# Nanobody variants against a bacterial DUF1311 domain-containing protein

Target, a bacterial DUF1311 domain-containing protein: MLFVLPGQGVGEEKGEKHPIDVWVDKCFDQAPQEYSLTQDLAILKCLAQAYEMWDKELNKVYKKLMQQLNRTEKKLLKDSQRKWLVYRDAEFKFIDTWQDLPGFDAAFLRYTRKIEIIRSRVSQLELYLRKDTEE

Starting nanobody, numbered sequentially along its chain: QVKLEESGGGLVQAGGSLRLSCAASGRTSDLFKMGWFRQTPGKERELVAAIRWRLGSTHYADSVKGRFTISRDNAKSTVYLQMNSLKPEDTAVYYCAALLYGAGAAYWGPGTQVTVSS

Structure prediction before any mutation:
């Protein structure tokens, strides 16, 4: 989380939960209630869908930001994003091969690590949006 | 991130009871699962019990089923392990563990010793 300040939160103690994270909570709550392989698969499906939602959110924020930037800034951000994608792909490969907990817990952690990488980039790009567009 | 601290370990006679606590502090809003593992010298850690945080569902190792009960206090971000009918074979260091959505990490406590004398 490169641009997320340590200990950041809103000044009211209430965390502002991103709509995608609210969706994930609801998705988890709808999983079968008994500890089972069926519950595990439902949870992993929620995470797979959350990953796609965050990827779409990144593309949305990147396009919105690009519409606001001058030509020089666009060139620099495009280069930054291209290099970030190279980093992302390398990190995903490491996540997939790194020694981890077995079974469901390994799959859970791999999905959540990948989601956090994308979520962090979304947060970074949102900081660059004009002040009349709250992050 | 999240810090886990266990308490409640100690020495107890066979047939007795102990209650372990594990308090999570820091960024706890994304807790997904908490649980207890135990380890004896020369052996790998083994799962004892786990609880899904939001769902409330529980899981137990066969060796402790019917004797141990895992529970949670959501307001305190704390998990408990009630250990009844303790046996010398239950002697181990007990570790609290947590999985979190959003942080992408598993967290471990420093462990607490439980010793069951015959």
């Amino acid at each position: 989380m490169l641009f997320v300040l340590p200990g950041q939160g809103v000044g009211e103690e209430k965390g502002e939960k991103h709509p995608i994270d609210v969706w994930v909570d609801k998705c988890f709550d709808q999983a079968p209630q008994e500890y089972s392989l069926t519950q595990d698969l439902a949870i992993l499906k929620c995470l797979a869908q959350a990953y796609e939602m965050w990827d779409k959110e990144l593309n949305k924020v990147y396009k919105k930001l690009m519409q606001q930037l001058n030509r020089t800034e666009k060139k620099l951000l495009k280069d930054s994003q291209r290099k970030w994608l190279v980093y992302r792909d390398a990190e995903f490969k490491f996540i997939d091969t790194w020694q981890d907990l077995p079974g469901f817990d390994a799959a859970f952690l791999r999905y959540t690590r990948k989601i956090e990488i994308i979520r962090s980039r979304v947060s970074q790009l949102e900081l660059y949006l004009r002040k009349d567009t709250e992050e | 991130q999240v810090k886990l601290e266990e308490s409640g370990g100690g020495l107890v006679q066979a047939g007795g009871s102990l209650r372990l606590s594990c308090a999570a502090s820091g960024r706890t809003s994304d807790l997904f699962k908490m649980g207890w593992f135990r380890q004896t010298p020369g052996k790998e850690r083994e799962l004892v019990a786990a609880i899904r945080w939001r769902l409330g569902s529980t899981h137990y190792a066969d060796s402790v089923k019917g004797r141990f009960t895992i529970s949670r206090d959501n307001a305190k971000s704390t998990v408990y392990l009630q250990m009844n009918s303790l046996k010398p074979e239950d002697t181990a260091v007990y570790y609290c563990a947590a999985l979190l959505y959003g942080a992408g990490a598993a967290y471990w406590g420093p462990g607490t010793q439980v010793t069951v004398s015959s």

All structures and binding effects described here were computed rather than measured.

## L55F

L55F, in CDR2, was predicted to boost binding over the starting design. The leucine had rested against target D29 and Q39. Phenylalanine kept Q39, gave up D29 and reached F28, Q33 and I43, so the gain probably came from a broader ring covering hydrophobic surface. Binder R54 also gained a salt bridge to target D25, although binder S57 and Y101 lost hydrogen bonds. This variant became the incumbent.

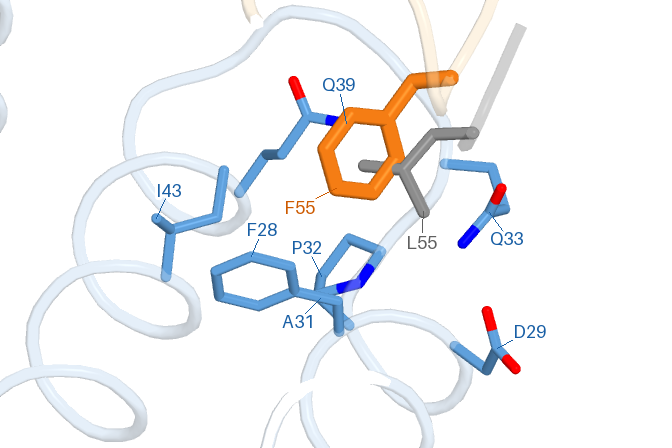
L55F near target F28, D29, Q33, Q39 and I43, with the old side chain gray, the new one orange and target residues blue. Throughout, dashed lines are the polar contacts of just the one model drawn; the text goes by what most predictions agree on, which may be fewer bonds.

## A103G

Computed binding went down sharply with A103G in CDR3. The alanine had only grazed target R113, and glycine made no lasting contact. Nearby, backbone hydrogen bonds from binder G102 and A106 to target T112 and D100 disappeared. Glycine may have let the loop shift, since the lost methyl contact hardly explained so large a drop.

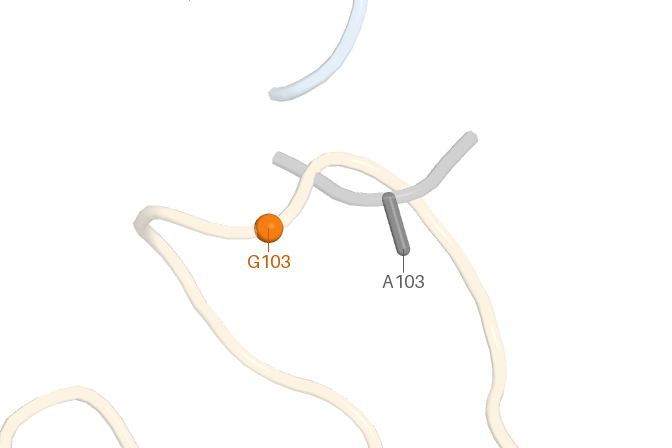
A103G, with no target residue close enough to be drawn.

## R52L/F55V/A103I/G104T

R52L/F55V/A103I/G104T ranked far lower than the incumbent, and the complex could not be modelled reliably. Binder R52 had formed a salt bridge with target D40 and a hydrogen bond with Q39, neither possible for leucine. Valine also lacked the reach of binder F55. Either loss could have mattered, as could the added bulk in CDR3.

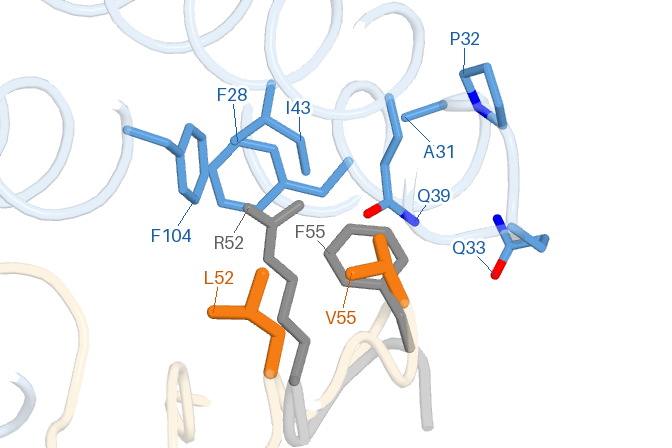
F55V and R52L near target F28, Q33, Q39, I43 and F104.

## R52N/S57Y/L100N/A105P

The variant R52N/S57Y/L100N/A105P was predicted to bind far more weakly, with no dependable placement on the target. Asparagine could not replace the charge that binder R52 offered target D40. Tyrosine added bulk beside target E34 and Y35, and proline would have constrained CDR3 near target W98. These effects could not be separated.

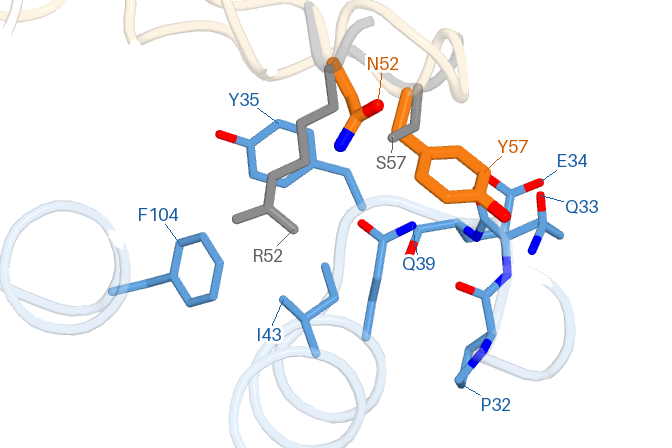
S57Y and R52N laid onto the incumbent's pose, near target E34, Y35, Q39 and F104.

## R27K/Y101W/A103G/A106Y

With R27K/Y101W/A103G/A106Y, computed binding went up. Binder Y101 had touched target L47, F108 and T112. Tryptophan gave up F108 but extended to V24, F28, I115 and E116, hydrogen-bonding to the last. Binder Y106 traded the alanine's backbone bond to target D100 for contact with L101 and a hydrogen bond to D105.

The larger aromatics were the likeliest contributors, though neither was added alone. Binder position 27 had no stable contact before or after, and A103G, costly by itself, was accommodated in this company. All four swaps entered the new incumbent.

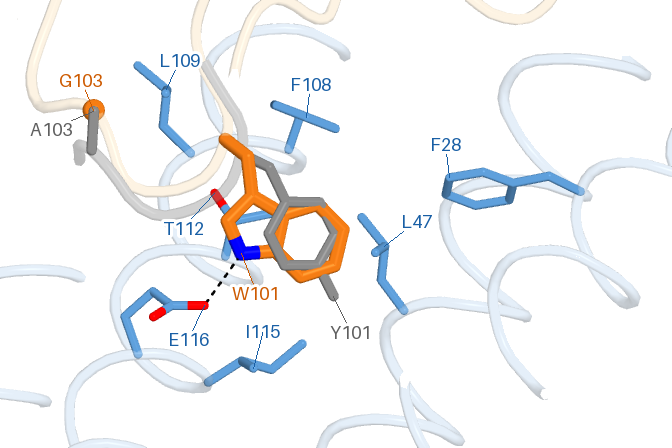
Y101W and A103G, with target F28, L47, F108, T112, I115 and E116.

## K33M/F55G/G103K/Y106T

K33M/F55G/G103K/Y106T was predicted to diminish binding greatly, and its binding mode was uncertain. Methionine could not reproduce binder K33's salt bridge to target D105. The variant also removed the rings of binder F55 and Y106 and introduced a positive charge near target R113, leaving several plausible causes.

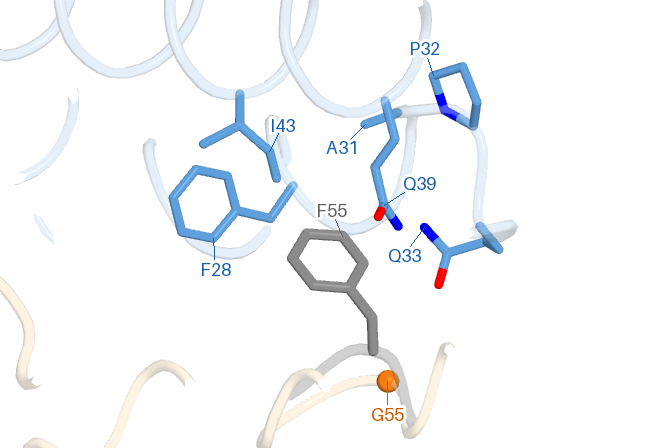
F55G laid onto the incumbent's pose, near target F28, Q33, Q39 and I43.

## W101H

The single swap W101H ranked far lower. Histidine lay against target F108 alone, abandoning the tryptophan's whole patch and its hydrogen bond to E116. A small, polar ring apparently could not span this largely hydrophobic surface between helices.

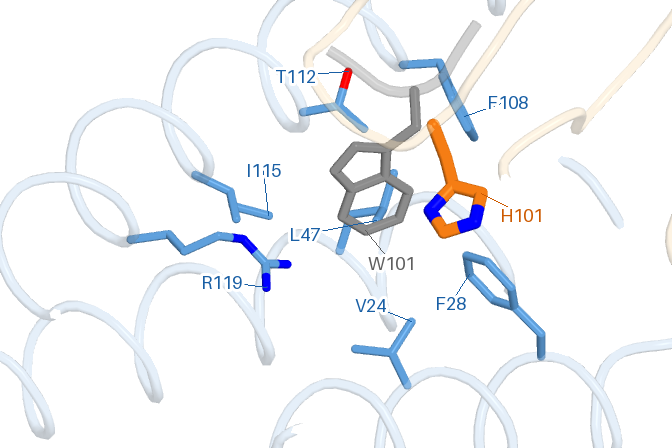
W101H among target V24, F28, L47, F108, T112 and I115.

## R54K/F55L/W101Y/Y106T

Computed binding fell steeply for R54K/F55L/W101Y/Y106T, which yielded no trustworthy complex. Binder R54 had formed salt bridges with target D25 and D29, and lysine kept the charge but offered fewer hydrogen-bond donors. The other swaps shrank or removed aromatic side chains at the interface, so the losses may have compounded.

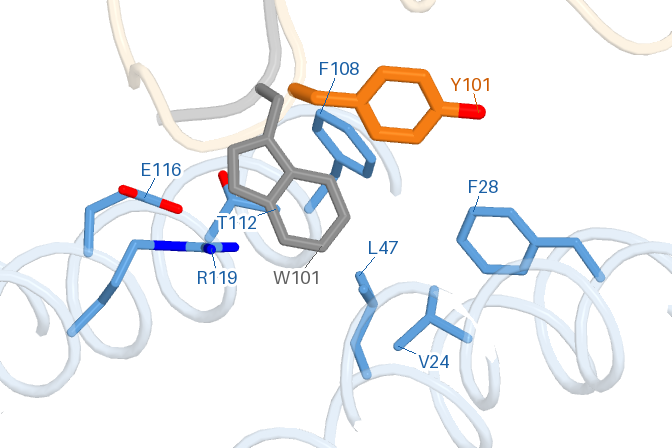
W101Y laid onto the incumbent's pose, near target V24, F28, L47, T112 and E116.

## F55L

Reverting with F55L alone was predicted to diminish binding. Leucine returned to target D29 and Q39, releasing F28, Q33 and I43, while binder R54 lost its hold on F28 and on the D25 backbone. A new salt bridge from binder D30 to target K17 did not compensate. The preference for phenylalanine thus held in a second background.

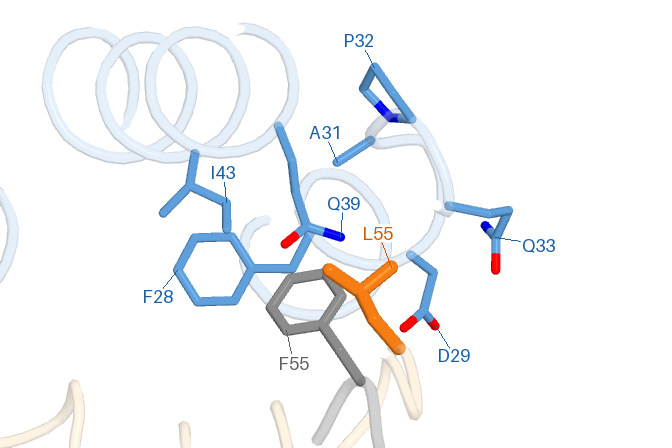
F55L near target F28, D29, Q33, Q39 and I43.

## F32H/T58N/G103Y/Y106W

F32H/T58N/G103Y/Y106W ranked far below the incumbent. Binder F32, in CDR1, had nestled against target I43, F104 and F108, whereas the more polar histidine retained only F108. Tryptophan at binder position 106 merely brushed target L101 and D105, without the tyrosine's hydrogen bond. Binder positions 58 and 103 stayed marginal. The weakened aromatic contacts were plausible causes, but neither was isolated.

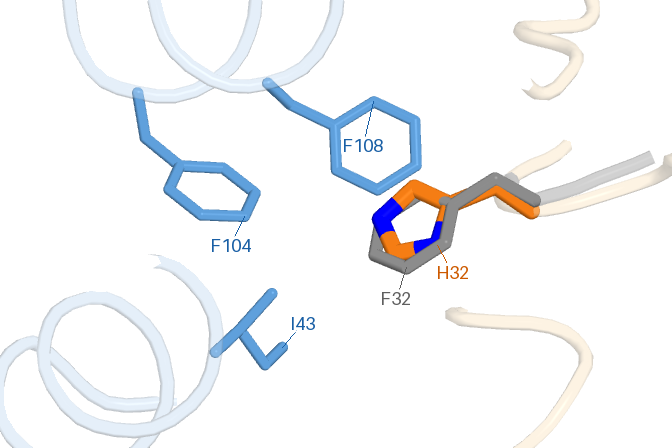
F32H beside target I43, F104 and F108.

## G103Y

On its own, G103Y was predicted to bind much more weakly. Like the glycine, tyrosine scarcely reached the target, just skimming R113. Binder W101 lost its hydrogen bond to target E116 and binder L99 lost contact with D105, despite a new backbone bond from binder G104 to target R113. The bulk may have displaced CDR3, and this swap alone could have accounted for the preceding variant's drop.

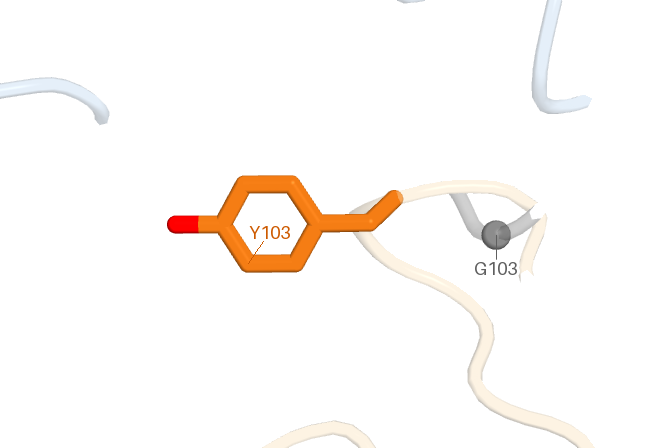
G103Y with the old binder laid onto the new pose and no target residue close enough to be drawn.

## A105S

A105S, in CDR3, was predicted to bind more tightly. The alanine had made only glancing contact with target L101 and L109, whereas serine hydrogen-bonded to target D100. A hydroxyl suited that carboxylate while adding little volume, which probably explained the gain. The swap was carried into the incumbent.

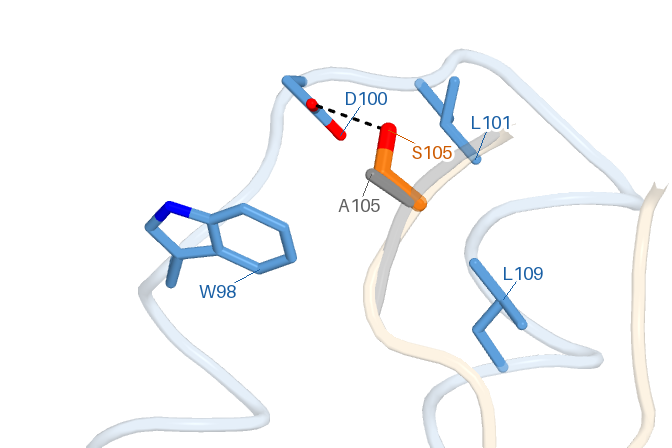
A105S near target W98, D100, L101 and L109.

## W101S

Computed binding went down with W101S. Serine touched only target T112, leaving V24, F28, L47, I115 and E116 without the tryptophan's cover. This again suggested a need for a large side chain, although the contacts did not explain why serine cost less than histidine had in the earlier background.

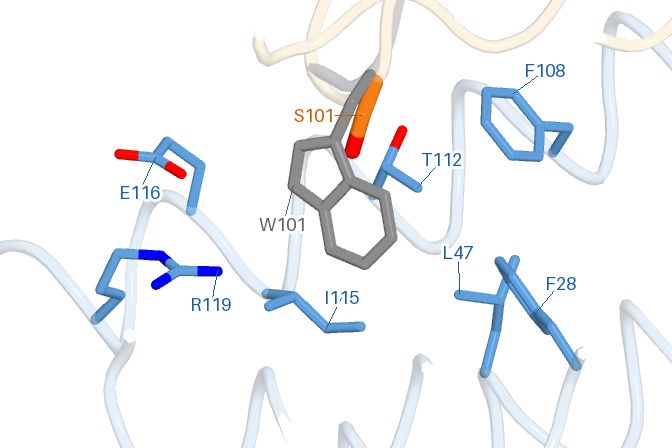
W101S among target F28, L47, T112, I115 and E116.

## S29Y/R54S/G102R/G104D

S29Y/R54S/G102R/G104D ranked far lower, with no reliable docking arrangement. Binder S29 had been free of stable contacts, but R54S removed the charge that paired with target D25 and D29. Charged side chains also replaced both CDR3 glycines flanking position 103, including binder G102, whose backbone had bonded to target T112. Lost salt bridges and a disturbed loop were both possible explanations.

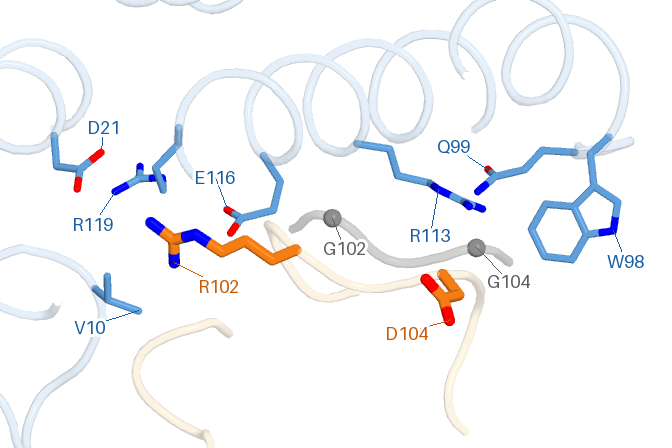
G102R and G104D, with target D21, W98, R113, E116 and R119.

## G104V

G104V left computed binding essentially unchanged. The glycine had lightly touched target W98 and L109, and valine settled against W98 and R113. There was evidently room in the model, but the added contact brought no clear benefit, and the incumbent stayed.

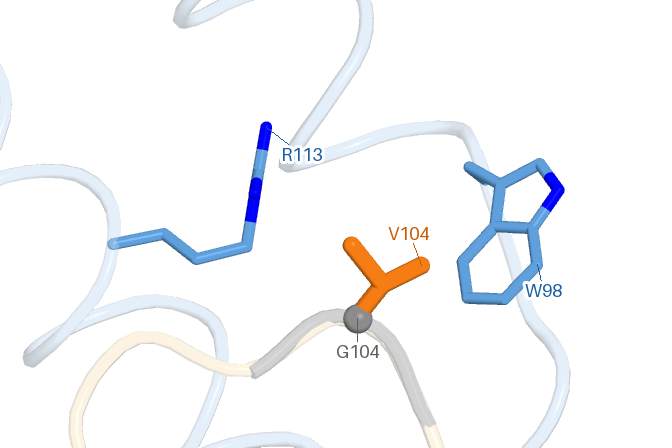
G104V beside target W98 and R113.

## S29R

The CDR1 swap S29R ranked level with the incumbent. Where serine had lacked a lasting partner, arginine reached target E12 but formed no salt bridge. This peripheral contact seemed to add little, and the swap was not kept.

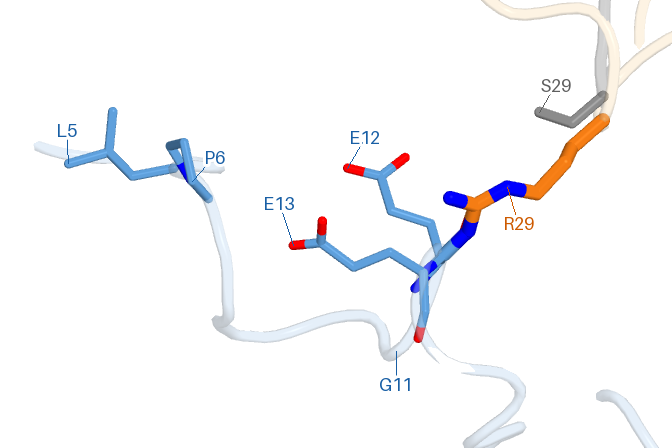
S29R near target P6, G11, E12 and E13.

## What this target wants from a binder

The best design carried R27K/L55F/Y101W/A103G/A105S/A106Y. It ranked far higher than the start and had a confidently modelled interface.

Final nanobody: QVKLEESGGGLVQAGGSLRLSCAASGKTSDLFKMGWFRQTPGKERELVAAIRWRFGSTHYADSVKGRFTISRDNAKSTVYLQMNSLKPEDTAVYYCAALLWGGGSYYWGPGTQVTVSS

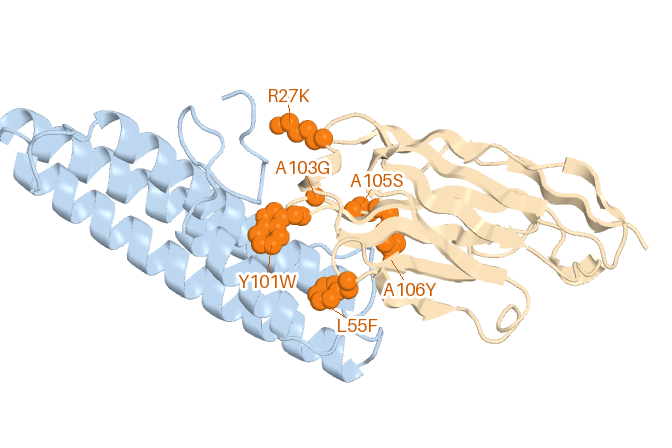
The final complex, with the target pale blue, the binder pale orange and side chains that differ from the start as orange spheres.

The predictions favored large aromatics over the target's hydrophobic helical surfaces. Single swaps supported phenylalanine at binder position 55, against target F28 and I43, and tryptophan at binder position 101, spanning target V24, F28, L47 and I115 and bonding to E116. Binder F32 and L99 covered the patch around target F108, and binder Y106 met L101 and D105, though none was tested alone.

Around these contacts, the models favored positive charges and hydrogen-bond donors facing the target's acids. Binder K33 paired with target D105, R52 with D40, and R54 with D25 and D29, although these were only ever replaced in combination. The small hydroxyl of binder S105, facing target D100, earned its place by itself.

The predictions argued against shrinking binder residues 55 or 101, and against tyrosine at 103, where even the effect of glycine depended on the accompanying swaps. Extra contact at binder positions 29 and 104 was tolerated but gave no predicted gain.